A binder that meets a partly hydrophobic, loop-rich surface has two chemical tasks: to cover nonpolar side chains, and to offer hydrogen bonds to the backbone groups it deprives of water. The site considered here, on a LicD family protein from Thermoactinomycetaceae, posed both. All structures and binding outcomes below were predicted by computer, not measured.

The target sequence was: MKFNEYGLLEPGDYPLTFDQLRQSILVKGEAHSLLPWDAYWRRKLVDNLEICVRQLWACGIEEVYIDGSFCTDKYQPGDIDGYFVAPDPMEVFDGTLANKLNRLDPYKCWGWDRRRFDAYGNLQLEMWYRYRVELFPHCAGVYSGVLNDKGENMKFDEFFRTDRDFLIPKGIVKLVKG

The starting design, a 73-residue minibinder, was: PSNKNYQDMSEEELEALAEEFIDELEAAEASGDDSPDTEEEIERLTADILTAMFVLQRRFGGSAAHEVYLLYR

In silico complex, binder last:
Amino acid sequence: MKFNEYGLLEPGDYPLTFDQLRQSILVKGEAHSLLPWDAYWRRKLVDNLEICVRQLWACGIEEVYIDGSFCTDKYQPGDIDGYFVAPDPMEVFDGTLANKLNRLDPYKCWGWDRRRFDAYGNLQLEMWYRYRVELFPHCAGVYSGVLNDKGENMKFDEFFRTDRDFLIPKGIVKLVKG
Amino acid sequence: PSNKNYQDMSEEELEALAEEFIDELEAAEASGDDSPDTEEEIERLTADILTAMFVLQRRFGGSAAHEVYLLYR
């Protein structure tokens, strides 16, 4: 695993346990790199991510992915973004999934229905304020609502693996138990 | 699935589009037509409705997505 000339992971899914993630370049940075790197802050983001993801696993959600600036060579990403595959999309929209997760979370931060403005004018979920983590539910086979360069609606999995700035394929991390 | 760029739409526009997809789905289901073309249309409309619901939630929060869910279910 390494960062390419765009500061991105090469295309593909990188299955990592939390122990492997903490030992990876995403937390420690590349050996012998001269790039500025905040390993302490990145480790804190991973510690909070683990709390959230273990709640997802405890509710039977097994496919959890992270991407965004955390999965790039950015010096100090502000948060960790990701998605998970909800087995029943209707539980996302009827409130059932958030209620299940909130029985496990002492701060009751799960929910996708309410956002508030941060100090910079960005709308953030409650989980962002508590954990600096934003994990959104999605389903297999659902589209992104965003068109590729051929004018076709990208499947959500393709969209999440495409860099927004360079519009090229990139790698993302799959979090696995272990 | 629709080749519209949902990211350029307002919350109101996307909600209205999802409601149109629901109306079309109901009409296709009520037609009694079992042809492969109609079954494919039903699948495309279902994917478009779910896509709109997830996009509404991701961009605007869940209240509009929940209103669409109540019509769709």
């Amino acid at each position: 695993m390494k960062f390419n000339e765009y500061g991105l992971l090469e295309p593909g899914d990188y299955p990592l346990t939390f122990d492997q993630l903490r030992q990876s370049i995403l937390v420690k940075g590349e050996a012998h790199s001269l790039l500025p790197w905040d390993a302490y802050w990145r480790r804190k983001l991973v510690d909070n991510l683990e709390i959230c993801v273990r709640q997802l696993w405890a509710c039977g959600i097994e496919e959890v992915y992270i991407d965004g600036s955390f999965c790039t060579d950015k010096y100090q990403p502000g948060d960790i973004d990701g998605y998970f595959v909800a087995p029943d999309p209707m539980e996302v929209f009827d409130g059932t999934l958030a209620n299940k997760l909130n029985r496990l979370d002492p701060y009751k931060c799960w929910g996708w229905d309410r956002r508030r403005f941060d100090a910079y004018g960005n709308l953030q979920l409650e989980m962002w304020y508590r954990y600096r983590v934003e994990l959104f539910p999605h389903c297999a086979g659902v589209y992104s609502g965003v068109l590729n360069d051929k004018g076709e609606n990208m499947k959500f999995d393709e969209f999440f693996r495409t860099d927004r700035d360079f519009l090229i394929p990139k790698g993302i991390v799959k979090l696995v138990k272990g | 699935p629709s080749n519209k760029n949902y990211q350029d739409m307002s919350e109101e526009e996307l909600e209205a589009l999802a409601e149109e997809f629901i109306d079309e789905l109901e009409a296709a289901e009520a037609s009694g037509d079992d042809s492969p073309d109609t079954e494919e249309e039903i699948e495309r409309l279902t994917a478009d409705i779910l896509t709109a619901m997830f996009v509404l939630q991701r961009r605007f929060g869940g209240s509009a997505a929940h209103e669409v869910y109540l019509l769709y279910r």

The binder's N-terminal loop lay along the target loop running from Y143 to N153. Its second helix reached from target V142 and Y143 to F93 and F136, and its third helix passed target D113, F93 and M90. Each trial made several swaps in the best design so far, called the parent.

Trial 1 made K4F/F54L, and predicted affinity stood below that of the parent. Binder F54, in the second helix, had nestled among target P89, V92, F93, P137, H138, C139 and V142, whereas leucine reached only F93 and V142. Binder position 4 merely grazed the target with either side chain. The reduced packing was a plausible cost, although neither swap was tested alone. Both were discarded.

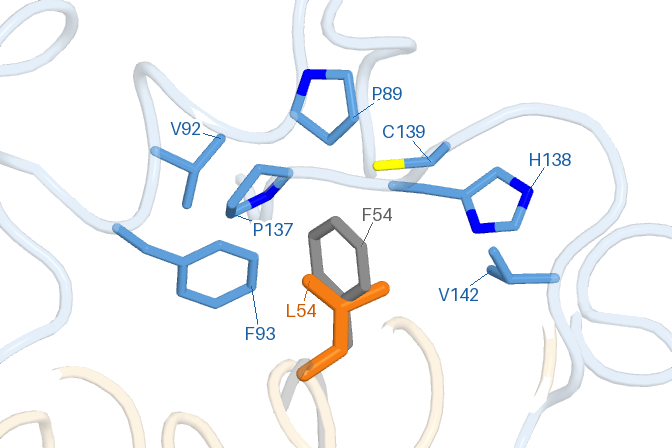
Binder F54L beside target F93, P137, H138 and V142, with the old side chain gray, the new one orange and target residues blue. Throughout, dashed lines are the polar contacts of just the one model drawn; some don't hold up in repeat predictions, and the text doesn't count them.

As a result of K2 and A62 being introduced in trial 2 (S2K/G62A), predicted affinity increased. At the start of the third helix, binder G62 had formed a backbone hydrogen bond with target D113. Alanine still bonded to that residue, but also rested against target W112 and bonded to its backbone, while binder S63 gained hydrogen bonds to D113. Alanine adds a methyl group and favors a helix more than glycine does, which may have settled this junction. Elsewhere, binder position 2 lost its bond to target N153, binder Q57 left target F93, and binder R58 lost its backbone bond to target R115. The variant became the parent.

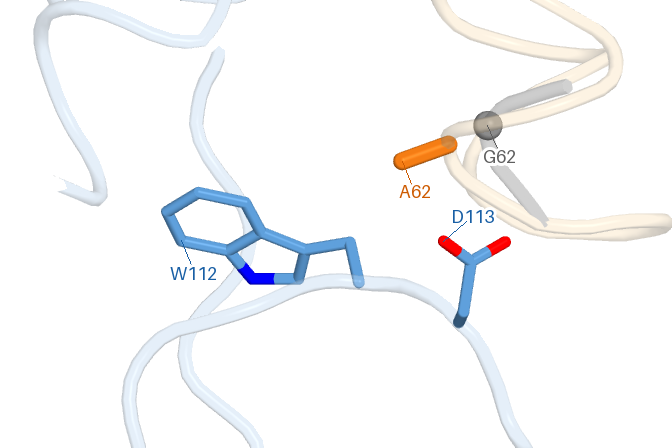
Binder G62A with target W112 and D113.

In trial 3, F54W/R58Y/Y69H was predicted to disfavor complex formation strongly. The new rings found partners, binder W54 reaching target W112 and F156 among others, and binder Y58 lying against target R115, L125 and F136. However, the binder shifted, its A62 lost hold of target W112, and its H69 kept none of tyrosine's packing against target M90, F93 and D94. The added bulk may have displaced the third helix. The parent was kept.

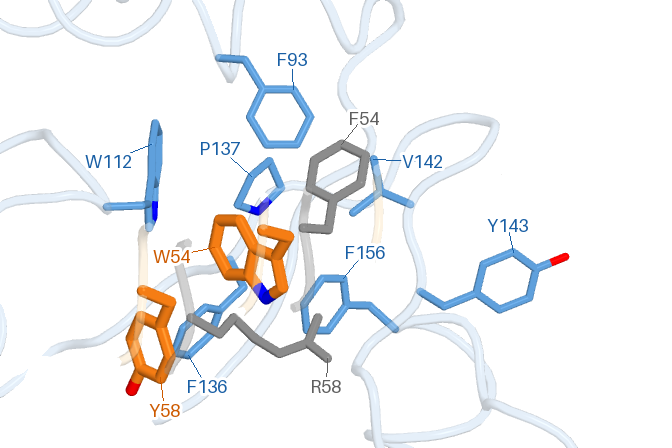
Binder F54W/R58Y among target F93, W112, F136 and F156.

Computed affinity after V55R/A65V, in trial 4, stood far below the parent's, and the variant could not be placed reliably on the target. Binder A65 had sat against target F93, where a branched valine might crowd the ring and would suit the helix less well. Binder V55 had only brushed target S144 and G145, which offered arginine no opposite charge. Either swap could have been responsible, and neither was retained.

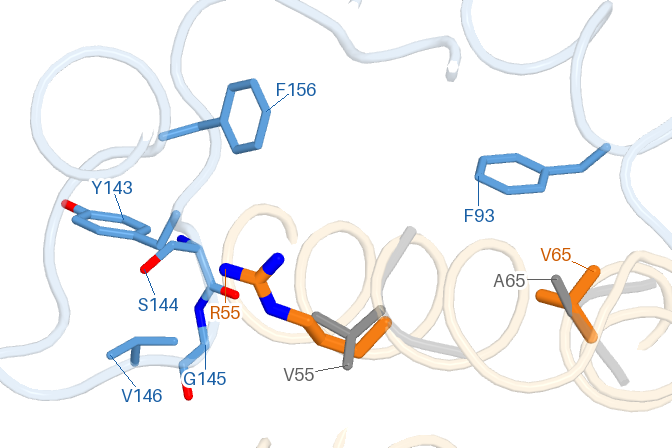
Binder V55R/A65V laid onto the parent's pose, near target F93, S144 and G145.

With M53Q/A62M in trial 5, predicted affinity decreased sharply, and no dependable arrangement of the complex emerged. Binder M53 had supplied a flexible, nonpolar surface to target F93, a role for which the amide of glutamine is less suited. Binder A62 had lain close enough to target W112 for their backbones to bond, so a long methionine may not have fitted. The pair was dropped.

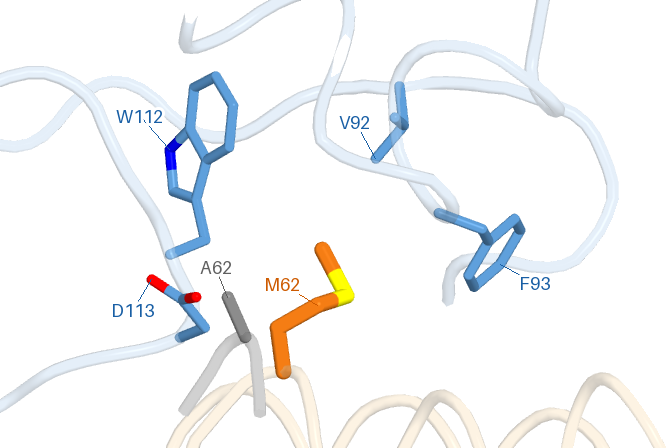
Binder A62M with target V92, F93, W112 and D113.

The swaps of trial 6, T51L/F54Y, likely disfavored complex formation by a wide margin, the prediction leaving the binder's position uncertain. In the parent, binder T51 both leaned on target Y143 and hydrogen-bonded to its backbone, and leucine has no hydroxyl for that bond. Tyrosine, conversely, brought a hydroxyl into the largely nonpolar surroundings of binder F54. Polarity may thus have been mismatched at either place, and the parent remained.

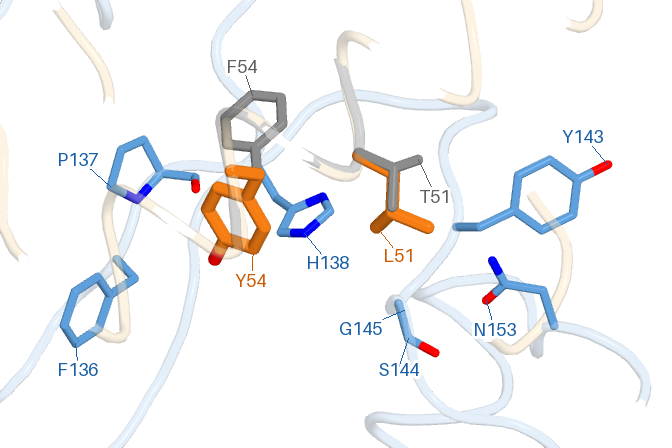
Binder T51L/F54Y superimposed on the parent's pose, with target P137, H138 and Y143.

Trial 7 made K4Q/R58M/Y69F, and modelled affinity stood about level with that of the parent. Binder M58 still lay against target F136, though without arginine's hydrogen bond to target H138. Binder F69 covered target M90, F93 and D94 as tyrosine had. Binder Q4 stayed peripheral, while its neighbor N3 gained a bond to the backbone of target N153. This suggested that packing mattered more than polar end groups at binder positions 58 and 69. With no clear gain, the swaps were not carried forward.

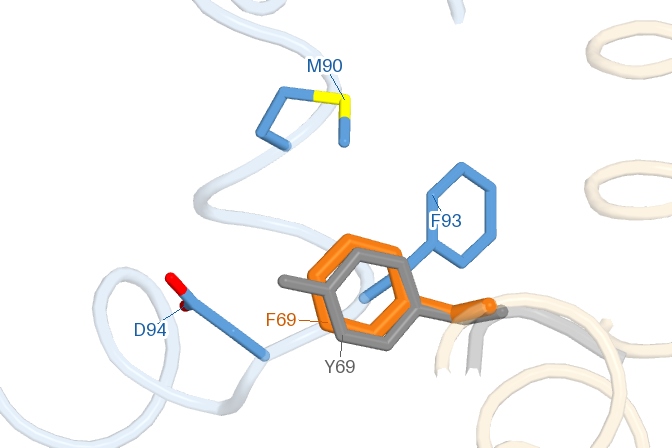
Binder Y69F with target M90, F93 and D94.

Following M53W/R58K/A62N in trial 8, expected affinity fell steeply, and the modelled complex was too uncertain to show new contacts. Lysine preserved the charge of binder R58, but not its shape beside target F136 and H138. The other swaps enlarged the side chains facing target F93 and W112, making crowding a reasonable but unproven explanation. All were set aside.

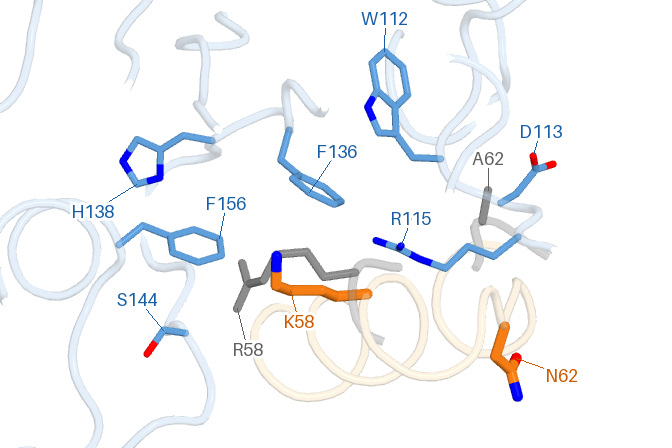
Binder R58K/A62N near target W112, D113, F136 and H138.

In trial 9, M53Y/A62K was computed to weigh heavily against complex formation, and it yielded no trustworthy binding geometry. A rigid ring replaced the methionine beside target F93, and a long, charged chain replaced the methyl group beside target W112. As in trials 5 and 8, binder positions 53 and 62 changed together, so their effects could not be separated. The parent stayed in place.

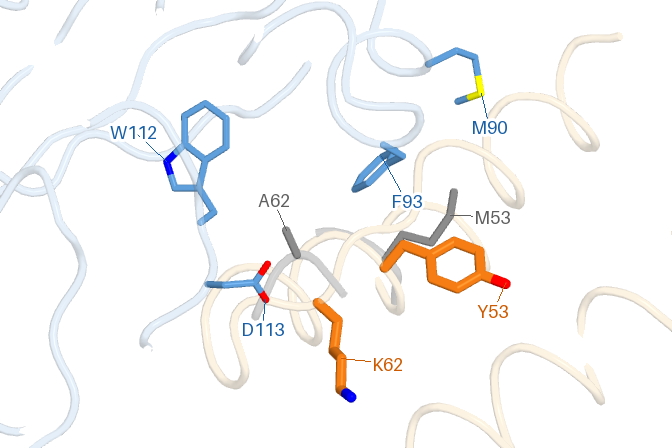
Binder M53Y/A62K laid onto the parent's pose, with target M90, F93, W112 and D113.

Predicted affinity after F54L/S63D, in trial 10, was roughly equal to the parent's. Binder L54 touched target F93, H138 and V142, giving up the ring's contacts with P89, P137 and C139. Binder D63 kept its backbone bond to target D113, but traded serine's side-chain bond for an encounter between like charges, while forming a salt bridge with target R115. That bridge may have offset the smaller packing surface; alternatively, leucine cost little and K4F had contributed to the loss in trial 1. The variant was not adopted.

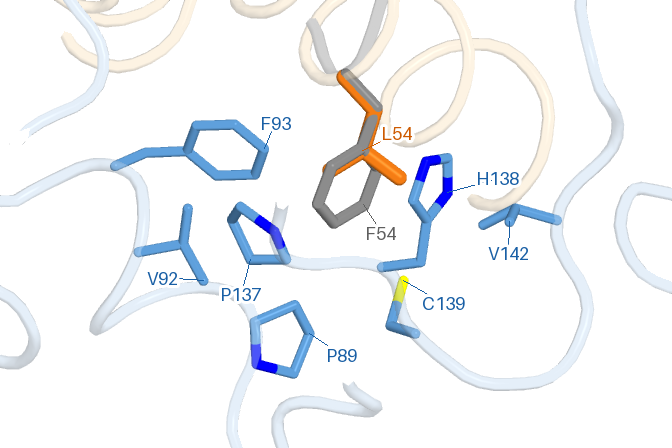
Binder F54L among target P89, F93, P137, H138, C139 and V142.

As a result of N3H/Y6L/D48W in trial 11, computed affinity rose. Binder D48, in the second helix, had made no lasting contact, but tryptophan laid its broad ring against target Y143 and N153. Binder H3 gained a hydrogen bond to the backbone of target G151, and the backbones of binder P1, K2 and K4 all gained bonds to target N153. Binder L6 preserved tyrosine's packing and backbone bond with target G145. Together the swaps appeared to fasten the N-terminus along the target loop, though none could be credited alone. This design became the parent.

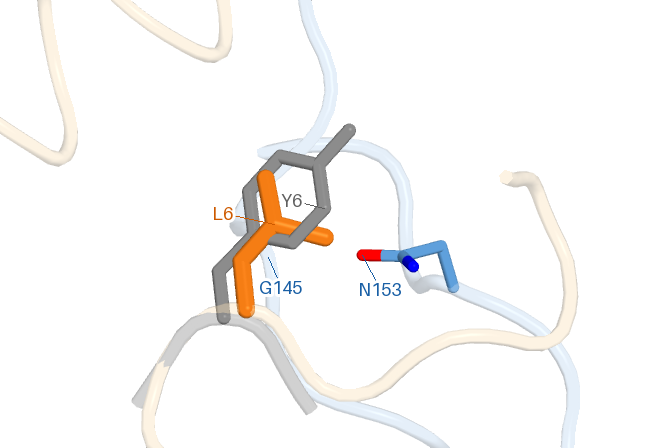
Binder Y6L with target G145 and N153.

Trial 12 made K2I/N5T/L6M, which was predicted to disfavor complex formation greatly and left the binder without a well-defined placement. Binder K2 and L6 had bonded backbone to backbone with target N153 and G145, and binder N5 had rested on target L147. Isoleucine and threonine branch next to the backbone and could have altered the loop's shape, but the old contacts did not by themselves explain so large a loss. The swaps were discarded.

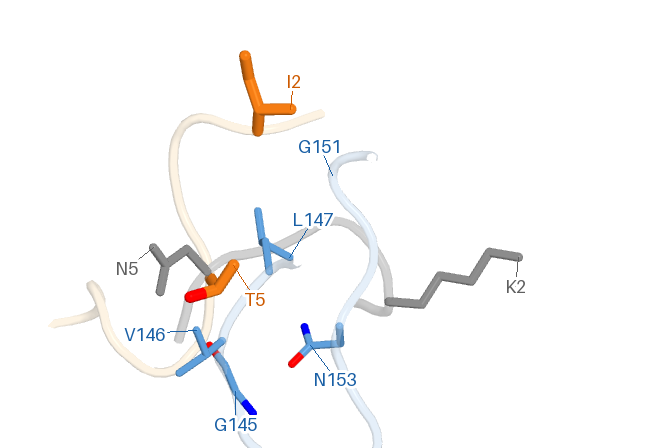
Binder K2I/N5T overlaid on the parent's pose, beside target G145, L147 and N153.

After Q7S/L50K/R58L in trial 13, modelled affinity lay far below that of the parent, with no reliable structure for the complex. Binder L50 had made a hydrophobic contact with target V142, where burying a lysine would probably carry a desolvation penalty. The shorter side chains at binder positions 7 and 58 might also have fallen short of target V146 and F136, respectively. The parent was retained.

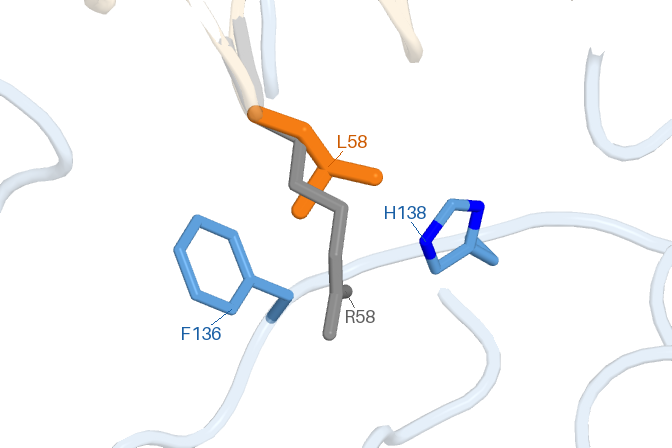
Binder R58L laid onto the parent's pose, with target F136 and H138.

With P1F/R58E in trial 14, predicted affinity decreased. Binder R58 had lain against target F136, while glutamate found no steady partner. Since methionine had kept that contact in trial 7, a shorter, negatively charged chain seemed a likelier problem than the absence of positive charge. Binder F1 also lost proline's backbone bond to target N153 and only skimmed that residue. Neither swap was kept.

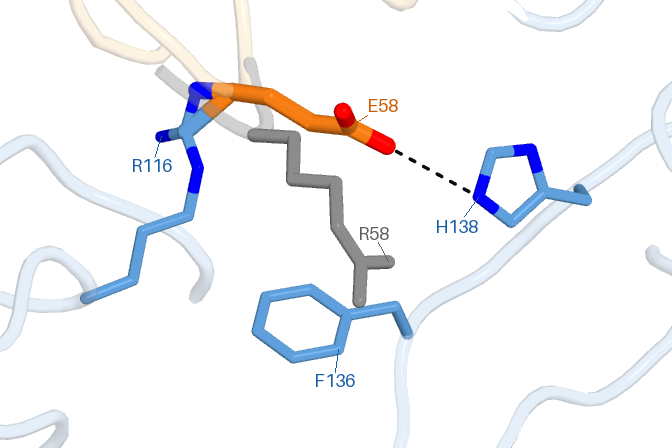
Binder R58E with target R116, F136 and H138.

In trial 15, F54R/R58N/Y69N was expected to hinder complex formation severely, and no credible docking was obtained. Arginine put a charge where binder F54 had met target F93, P137, H138, C139 and V142. Short, polar asparagines replaced the side chains covering target F136 and the helical patch around target M90. Much of the nonpolar interface was probably lost at once, and the variant was rejected.

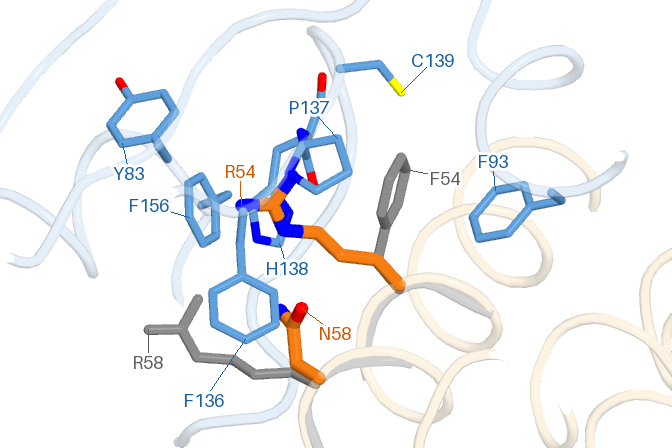
Binder F54R/R58N superimposed on the parent's pose, among target F93, F136, P137 and H138.

Computed affinity after K2S/T51V, in trial 16, stood far below the parent's, and the binding mode was unresolved. Valine nearly matches threonine in shape, but cannot make the hydrogen bond from binder T51 to the backbone of target Y143. Trial 6 had removed the same hydroxyl with a similar result, which pointed to that bond. Still, serine might have disturbed the backbone pairing of binder K2 with target N153. The parent was unchanged.

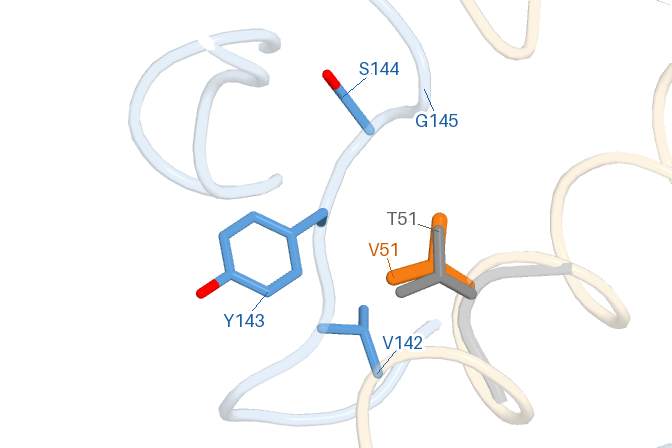
Binder T51V overlaid on the parent's pose, with target V142, Y143, S144 and G145.

As a result of M53L/Y72M in trial 17, predicted affinity declined. Binder L53 still met target F93, but binder M72 scarcely reached target M90, on which tyrosine had rested. Farther away, binder A62 lost its contacts with target W112 and D113, although binder R58 regained a backbone bond to target R115. The swaps may have changed how the third helix was seated, and they were not carried forward.

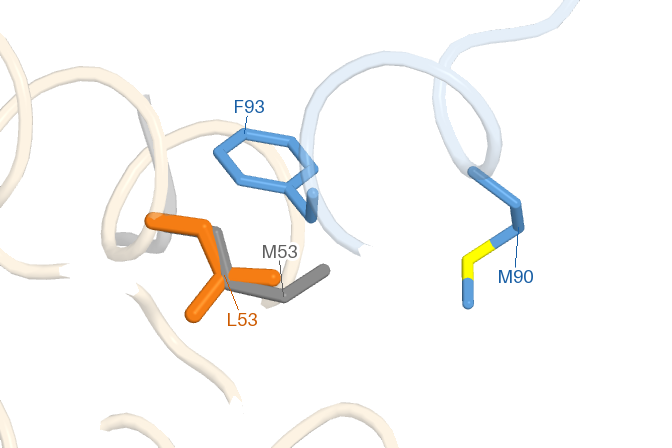
Binder M53L with target M90 and F93.

The best design was therefore that of trial 11, carrying S2K/N3H/Y6L/D48W/G62A. It was predicted to bind far better than the starting design, through a confidently modelled interface.

Its sequence was: PKHKNLQDMSEEELEALAEEFIDELEAAEASGDDSPDTEEEIERLTAWILTAMFVLQRRFGASAAHEVYLLYR

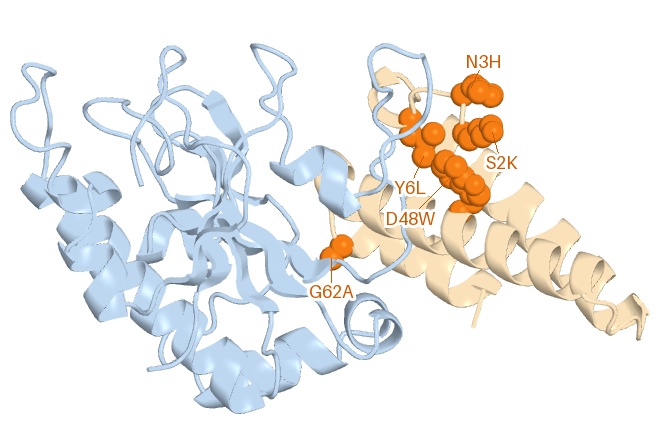
The whole final complex, with the target pale blue, the binder pale orange and the side chains that differ from the start as orange spheres.

The predictions favored a binder with a nonpolar center and hydrogen bonds at its edges. In the center, binder L50, M53, F54 and A65 covered the patch around target F93 and V142, and aromatic rings at binder positions 69 and 72 extended the cover to target M90. Phenylalanine remained the choice at binder position 54, with leucine tolerated in one combination. Tyrosine or phenylalanine served at binder position 69, and a long arginine or methionine at position 58.

At the edges, the predictions favored a small alanine at binder position 62 against target W112, the hydroxyl of binder T51 for the backbone of target Y143, and the combination of binder H3, L6 and W48 along the target loop bearing N153. The changes to avoid, all inferred from grouped swaps, were charge or added polarity in the center, extra bulk at binder positions 53, 54, 62 and 65, glutamate at 58, loss of the hydroxyl at 51, and branching next to the backbone in the binder's N-terminal loop.